Q: The target is a helicase-associated domain-containing protein from Prevotellaceae, or possibly one domain of it: MTQDERWMTKYNEVVEFIESNHRNPSKHRIEEHDMLNWLKANRKRMNAGELKPERVELFNRLLAMCEQHKHINQWK

The starting binder is a nanobody: QVQLVESGGGLVQAGGSLRLSCAASGRTDSIDSMGWFRQAQGKEREFVATIIWKKGNTYYTNSVKGRFTISRDDATNTVYLQMNSLKPEDTAIYYCAAFPPGDGDDDDDGFNNIYWGQGTQVTVSS

This is the structural model for those sequences.
């Protein structure tokens, strides 16, 4: 599996999680930590201008989705 | 902490141009990047463009490449979106976004710590 295929696999996993659960991944649920760590890592790379251009577009779409759920079902 | 004020929206005919501005105030020394998103009626908010503050790198969604240009003015903490060759499909509320460091390393929403403006309407008539 290439790095691009791995990145897309995780991207799709996070999208499907949010769409299915109607909430963002939580640090209080250990099974969701891999998704959170992936989100944090990509946010840091984006902020530093180190994320591949095609990933920047997709990641920002994901952030907009995450914003939609930020205030609805976060239980601390 | 950070307030964002957009301006420059309006009504324009297809093929026309508009320039959006977003002035950041408050604790702006910690902003890593700024960008524009848009939301058309009945659709999800979508990414338009972003600029990395220190490096100046710019990124665009494919549908606006070659037509839109994001730029910045460090002295005024202002980001601009020059929109040329506008199409009816560009009709939306345009939101400015500011991205501080992900300072929620211990927090659920730290990866998504984003400041949003109020939005400015852009309407492109055919």
């Amino acid at each position: 599996m290439t790095q691009d295929e791995r990145w897309m696999t995780k991207y799709n996993e996070v999208v499907e999680f949010i769409e299915s659960n109607h909430r963002n991944p939580s640090k209080h649920r250990i099974e969701e930590h891999d998704m959170l760590n992936w989100l944090k890592a990509n946010r840091k790379r984006m902020n530093a201008g180190e994320l591949k251009p095609e990933r920047v577009e997709l990641f920002n779409r994901l952030l907009a989705m995450c914003e939609q759920h930020k205030h609805i079902n976060q239980w601390k | 902490q950070v307030q964002l004020v957009e301006s420059g929206g309006g009504l324009v005919q297809a093929g026309g141009s508009l320039r959006l501005s977003c002035a950041a105030s408050g604790r702006t020394d910690s902003i890593d990047s700024m960008g524009w998103f848009r939301q058309a009626q009945g659709k999800e908010r979508e990414f338009v463009a972003t600029i990395i503050w220190k490096k100046g790198n710019t990124y665009y969604t494919n549908s606006v490449k070659g037509r839109f240009t994001i730029s910045r003015d460090d002295a005024t903490n202002t980001v601009y979106l020059q929109m040329n060759s506008l199409k009816p499909e560009d009709t939306a509320i345009y939101y400015c976004a500011a991205f501080p460091p992900g300072d929620g390393d211990d927090d659920d929403d730290g990866f998504n710590n984003i400041y949003w403006g109020q939005g400015t309407q852009v309407t492109v008539s055919s």

Where do they meet?

A: The site is mostly helical. The nanobody's CDR3 loop covers the target's hydrophobic Leu36, Leu39, Leu63 and Cys66 and basic Lys27, Lys40, Arg43 and Lys70. CDR1 and CDR2 sit around target Asn47, while the framework meets the helix bearing Glu57, Asn60 and Glu67. Numbering is sequential along each chain, with no antibody scheme. All structures and effects of replacements are inferred from computational predictions, not measured.

Q: What does Asp32Thr/Asp105Glu do?

A: Asp32 in CDR1 hydrogen-bonds to target Asn47, and the backbone of Asp105 in CDR3 to target Lys40. Predicted binding is greatly reduced. Thr32 keeps its bond, but Glu105 has no steady partner and binder Asp108 leaves target Lys27, suggesting an unsettled CDR3.

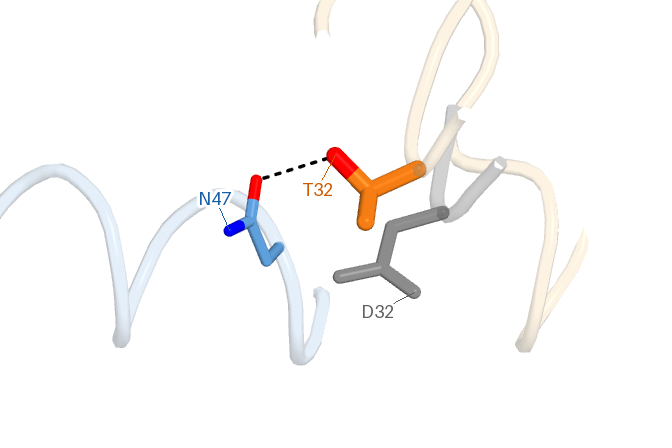
Asp32Thr beside target Asn47, with the old side chain gray, the new one orange and the target blue. Here and below, any dashes link polar atoms that lie close in one sampled model; only those that persist from model to model count as bonds in the text.

Q: What about Ile52Phe/Asn57Ile/Pro100Ala/Asp105Thr?

A: In CDR2, Ile52 and Asn57 contact target Gly49. The Pro100 backbone bonds to target Arg43 and Asn47, and that of Asp105 to Lys40. The predicted loss is large. This candidate cannot be placed reliably on the target, so contacts offer no explanation.

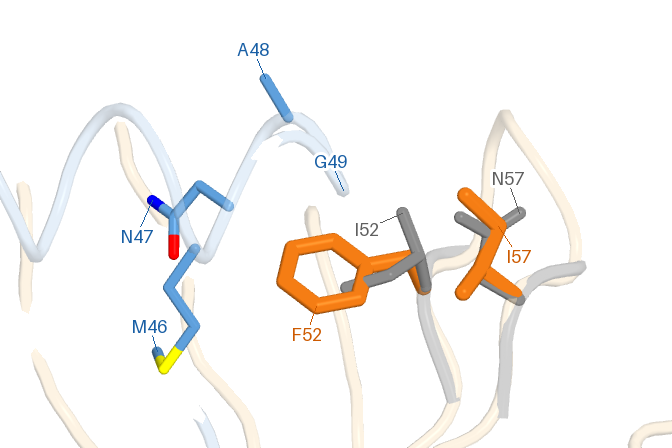
Ile52Phe/Asn57Ile overlaid on the earlier pose, near target Met46 through Gly49.

Q: How does Phe99Tyr/Asn112Phe fare?

A: Both are in CDR3, where Phe99 rests against target Arg43 and Met46, and Asn112 contacts Cys66 and Lys70. Predicted binding is improved, and this candidate replaces the start as the working design. Tyr99 hydrogen-bonds to target Asn60 and touches Leu63, while Phe112 spreads across Asn24, Leu36, Leu39, Cys66 and Lys70. The added hydroxyl, the ring covering hydrophobic surface, or both may help.

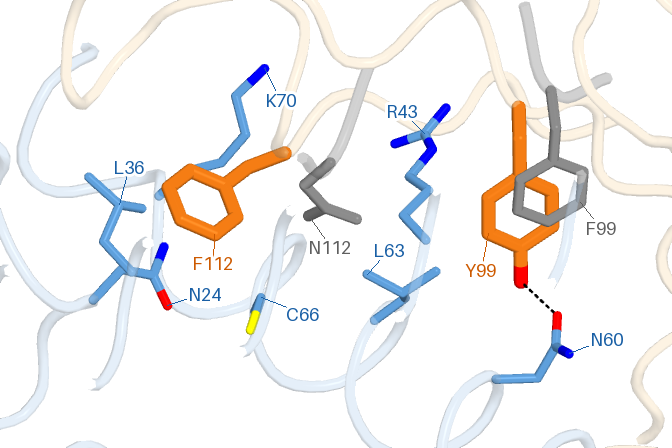
Phe99Tyr/Asn112Phe among target Leu36, Asn60, Leu63 and Cys66.

Q: And Pro100Val/Phe112Tyr?

A: The Pro100 backbone bonds to target Arg43, and Phe112 covers the patch around Leu36. Predicted binding is essentially unchanged, so the working design stays. The pose shifts, Val100 has no steady contact, and Tyr112 moves to target Arg43 and Leu63, hydrogen-bonding to Asn47. New contacts may offset those lost.

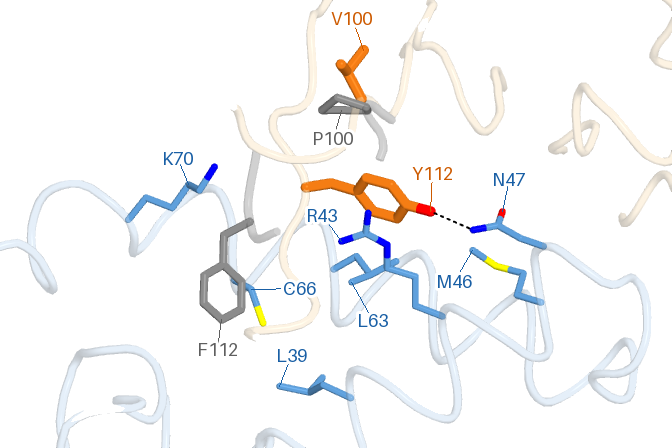
Pro100Val/Phe112Tyr with target Arg43, Asn47 and Leu63.

Q: What happens with Lys55Ile/Phe112Ile?

A: Lys55 in CDR2 leans on target Ala48, and Phe112 spans the patch from Asn24 to Cys66. The candidate comes out behind in the prediction. In a shifted pose, Ile55 only grazes the target, and Ile112 moves toward target Lys40 and Arg43. A branched side chain may cover the original patch less well than a ring.

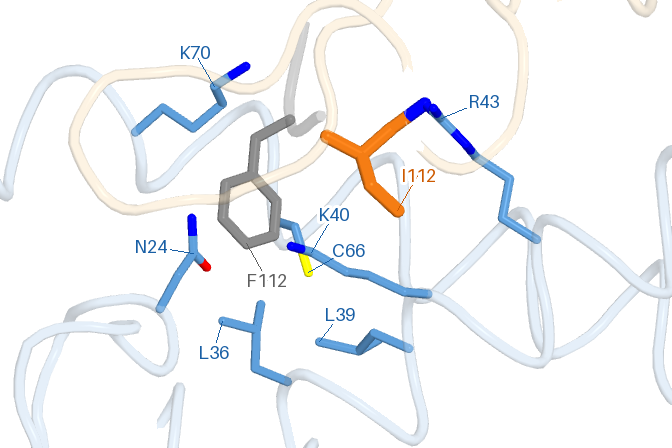
Phe112Ile with target Leu36, Leu39, Lys40 and Arg43.

Q: What does Ser33Ile/Phe111Leu change?

A: Ser33 in CDR1 has no steady contact, while Phe111 in CDR3 lies against target Leu39, Lys40 and Arg43. There is a predicted gain, and both replacements carry forward. Ile33 reaches target Met46, and Leu111 keeps the same neighbors, though without the backbone bond to Arg43. The added hydrophobic contact is a plausible cause, but neither replacement appears alone.

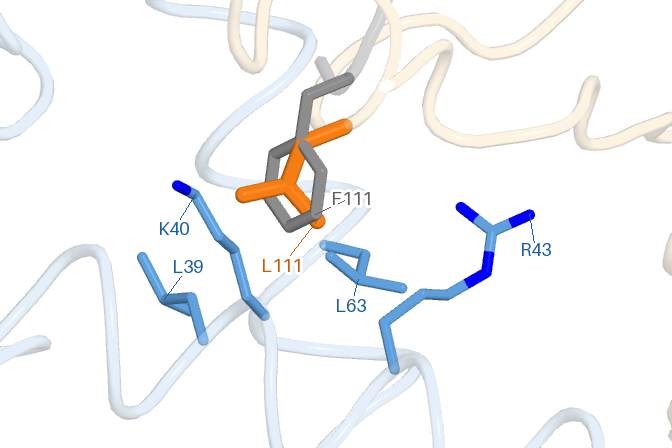
Phe111Leu with target Leu39, Lys40, Arg43 and Leu63.

Q: How about Tyr59Ile/Leu111Arg?

A: Tyr59 in CDR2 touches target Pro53 and Val56, and Leu111 touches Leu39, Lys40 and Arg43. Predicted affinity is much lower. Ile59 retains its partners, but the pose moves and Arg111 merely brushes target Arg43. A positive charge probably suits these basic surroundings poorly.

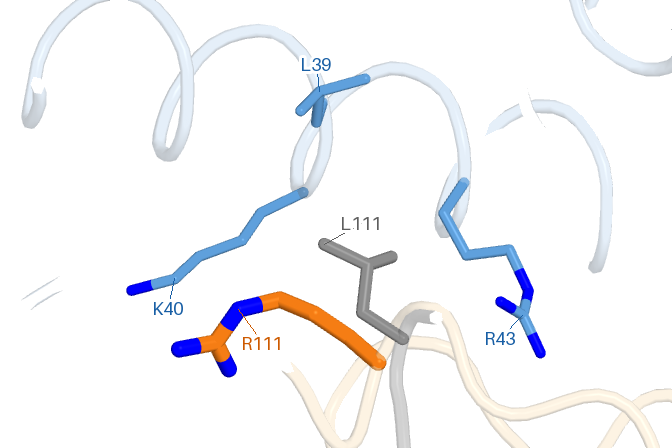
Leu111Arg near target Leu39, Lys40 and Arg43.

Q: And Ile52Thr/Gly110Asp?

A: Ile52 now sits against target Met46 and Asn47, while Gly110 in CDR3 skims Arg43. The predicted effect is strongly negative. Thr52 hardly reaches its partners, Asp110 adds no firm contact, and binder Asp32 loses a salt bridge to target Arg43. Poorer packing or the loss of glycine's flexibility could be responsible.

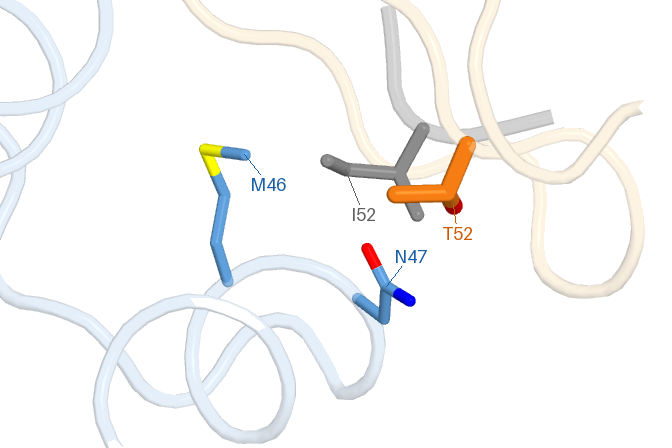
Ile52Thr beside target Met46 and Asn47.

Q: What comes of Pro100Tyr/Asp108Phe?

A: Pro100 bonds through its backbone to target Arg43, and Asp108 currently has no steady partner. Predicted binding is reduced. Tyr100 keeps the bond and Phe108 meets target Lys27 and Leu36, although binder Asp107 leaves Lys27. These contacts do not clearly explain the result.

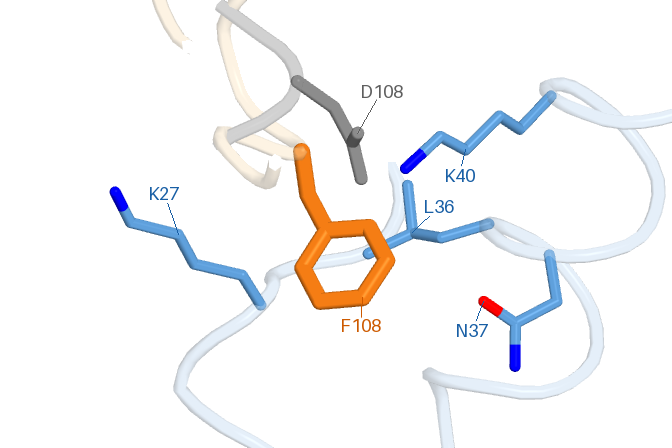
Asp108Phe with target Lys27, Leu36, Asn37 and Lys40.

Q: What about Asn57Ser/Phe112Leu?

A: Asn57 lightly touches target Gly49, and Phe112 covers Asn24, Leu36, Leu39 and Cys66. The result is a predicted loss. Ser57 makes no steady contact, and Leu112 misses both target leucines, probably because it cannot span as much surface as the ring.

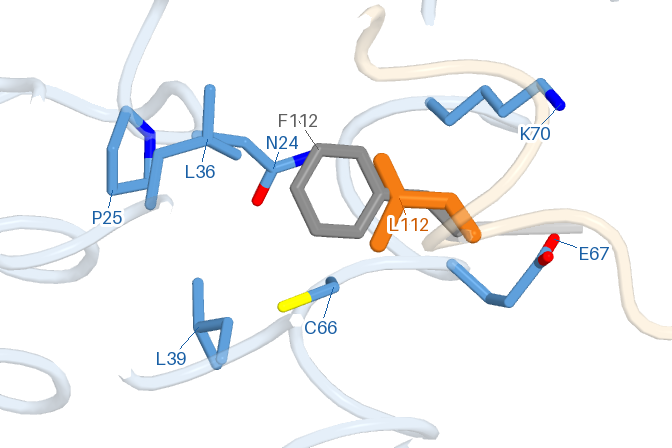
Phe112Leu with target Asn24, Leu36, Leu39 and Cys66.

Q: How does Lys55Asn/Asp109Asn/Leu111Phe/Asn113Gln compare?

A: Lys55 touches target Ala48, Asp109 has no steady partner, Leu111 meets target Leu39, Lys40 and Arg43, and Asn113 hydrogen-bonds to Lys70. This candidate comes out ahead in the prediction and becomes the working design.

Asn55 bonds to the target's Asn47 backbone, Asn109 to His71, and Gln113 still to Lys70. The restored Phe111 also reaches target Leu63, and binder Asp107 gains a salt bridge to Lys40. Fuller packing and new polar contacts may both contribute, but their shares cannot be separated.

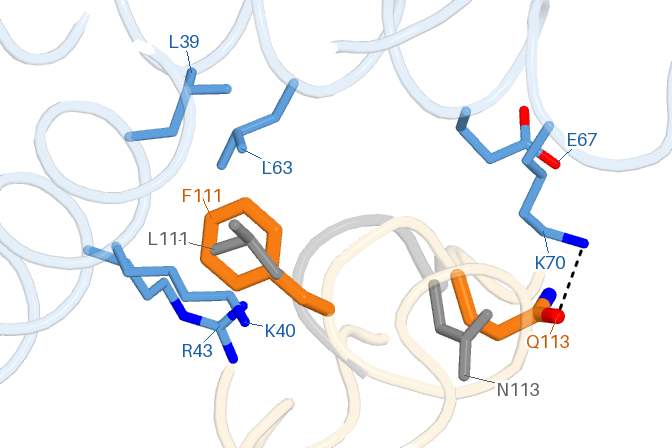
Leu111Phe/Asn113Gln with target Leu39, Arg43, Leu63 and Lys70.

Q: What does Pro101Asp/Gln113Glu do?

A: In CDR3, Pro101 grazes target Arg43 and Gln113 bonds to Lys70. Predicted affinity is far lower. Glu113 forms a salt bridge with target Lys70, but Asp101 finds no steady partner, and binder Asp105 and Asp107 lose their bonds to Lys27 and Lys40. Removing proline or adding charge to an already acidic loop may disturb its shape.

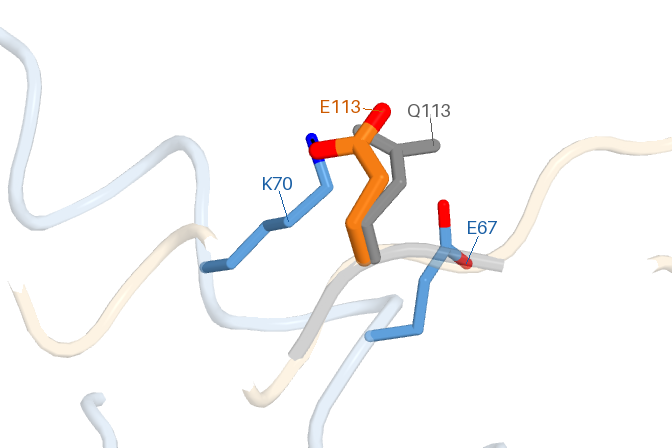
Gln113Glu near target Glu67 and Lys70.

Q: And Pro101Tyr/Ile114His?

A: Pro101 has only glancing contact with target Arg43, while Ile114, late in CDR3, rests on Glu67. Predicted binding is sharply reduced. No dependable pose emerges, so the cause remains open.

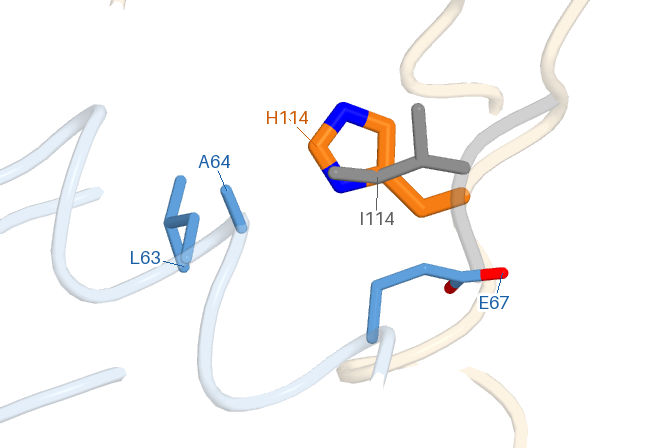
Ile114His with target Leu63, Ala64 and Glu67.

Q: What happens with Asp32Ser/Asp107Trp?

A: Both aspartates form salt bridges, Asp32 with target Arg43 and Asp107 with Lys40. The predicted effect is about neutral, and the working design is kept. Ser32 preserves a hydrogen bond to target Asn47, and Trp107 lies across Lys27, Leu36 and Lys40. Its broad ring may compensate for the lost charge pairing.

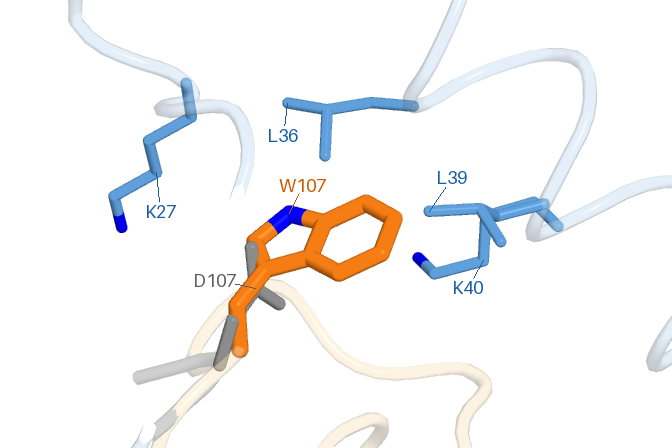
Asp107Trp with target Lys27, Leu36, Leu39 and Lys40.

Q: How about Ile33His/Phe111Tyr?

A: Ile33 now touches target Arg43, and Phe111 contacts Leu39, Lys40, Arg43 and Leu63. The candidate falls far behind in the prediction. His33 hydrogen-bonds to target Asn47 and Asn60, but Tyr111 loses both leucines. Its hydroxyl may fit poorly against that nonpolar surface, though the histidine could also be costly.

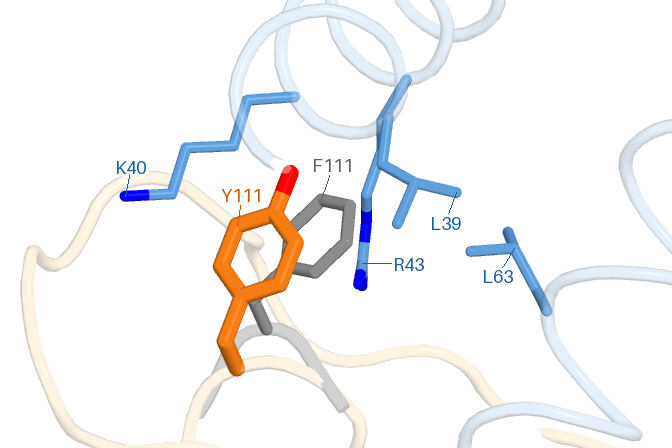
Phe111Tyr among target Leu39, Lys40, Arg43 and Leu63.

Q: What of Asn55Arg/Asp108Asn/Asn109Gln/Phe112Val?

A: Asn55 bonds to target Asn47, Asp108 and Asn109 both bond to His71, and Phe112 covers Asn24, Leu36, Cys66 and Lys70. A large predicted loss follows. Arg55 moves to target Ala48, Asn108 disengages, and Gln109 turns to target Asn24 and Lys70. Val112 gains target Leu63 but gives up Asn24 and Leu36. Losing the ring and the His71 bonds probably matters.

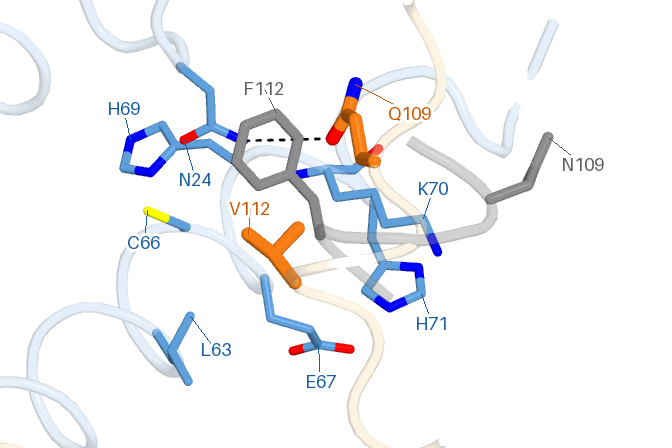
Asn109Gln/Phe112Val with target Asn24, Leu63, Lys70 and His71.

Q: And Tyr59Trp/Pro100Asp/Pro101Arg/Phe112Trp?

A: Tyr59 bonds to the target's Met46 backbone and touches Val56, both prolines lie by Arg43, and Phe112 occupies its usual patch. The predicted effect is heavily negative. Trp59 loses the hydrogen bond while touching target Gly49, Pro53 and Val56, and the other replacements keep their contacts. Binder Asp107 loses its salt bridge, so removing both prolines may loosen CDR3.

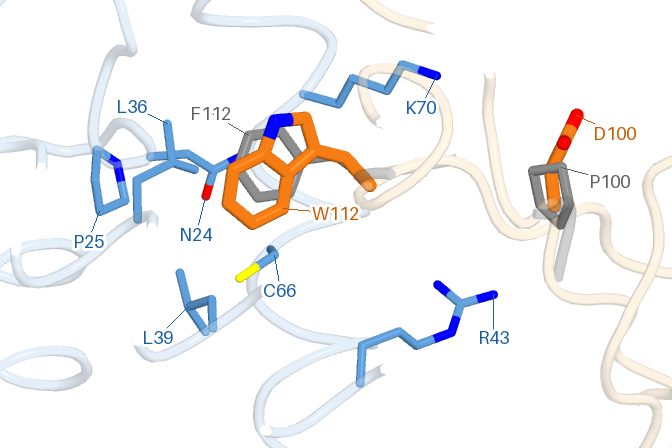
Pro100Asp/Phe112Trp with target Asn24, Leu36, Arg43 and Cys66.

Q: What does Asp107Ser/Asn109Asp do?

A: Asp107 pairs with target Lys40, and Asn109 bonds to His71. Predicted binding is much reduced. Neither new residue holds a steady contact, and binder Asp105 and Asp108 lose contacts too, suggesting that the original pair helps anchor this stretch.

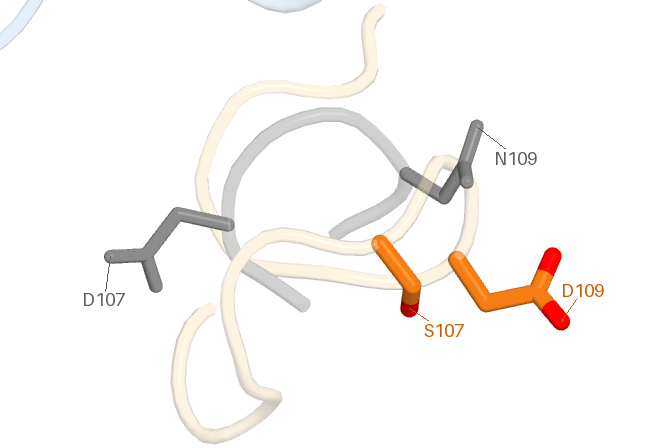
Asp107Ser/Asn109Asp, with the old binder overlaid on the new pose and no target residue close enough to draw.

Q: Which design is best overall?

A: The one carrying Ser33Ile/Lys55Asn/Phe99Tyr/Asp109Asn/Asn112Phe/Asn113Gln. Its predicted binding is greatly improved over the start, and its interface is modelled with confidence.

Its sequence is: QVQLVESGGGLVQAGGSLRLSCAASGRTDSIDIMGWFRQAQGKEREFVATIIWKNGNTYYTNSVKGRFTISRDDATNTVYLQMNSLKPEDTAIYYCAAYPPGDGDDDDNGFFQIYWGQGTQVTVSS

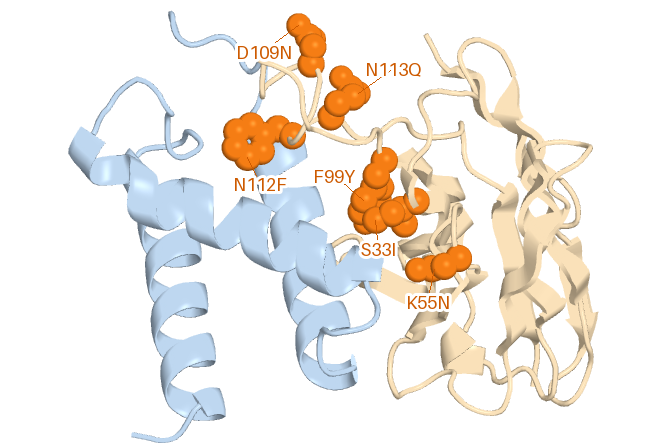
The final complex, with the target pale blue, the binder pale orange and side chains that differ from the start as orange spheres.

Q: What does this target want from a binder?

A: The predictions favor phenylalanines at binder positions 111 and 112, covering target Leu36, Leu39, Leu63 and Cys66, although Leu111 and Tyr112 appear tolerable. They also favor Tyr99 bonding to target Asn60, and Ile33 and Ile52 against the helix bearing Arg43 and Asn47.

Around that core, they favor binder amides at 55, 109 and 113 for hydrogen bonds, and a residue at 107 that engages target Lys40 by charge or packing. Framework Phe37, Phe47, Thr61 and Trp116 support the interface but are never varied.

Because replacements come in groups, the cautions are inferences. The predictions disfavor arginine or tyrosine at 111, smaller aliphatic residues at 112, and replacing Ile52, Tyr59 or Pro101. Despite the site's basic residues, every candidate that puts an acid at a new CDR3 position shows a large predicted loss.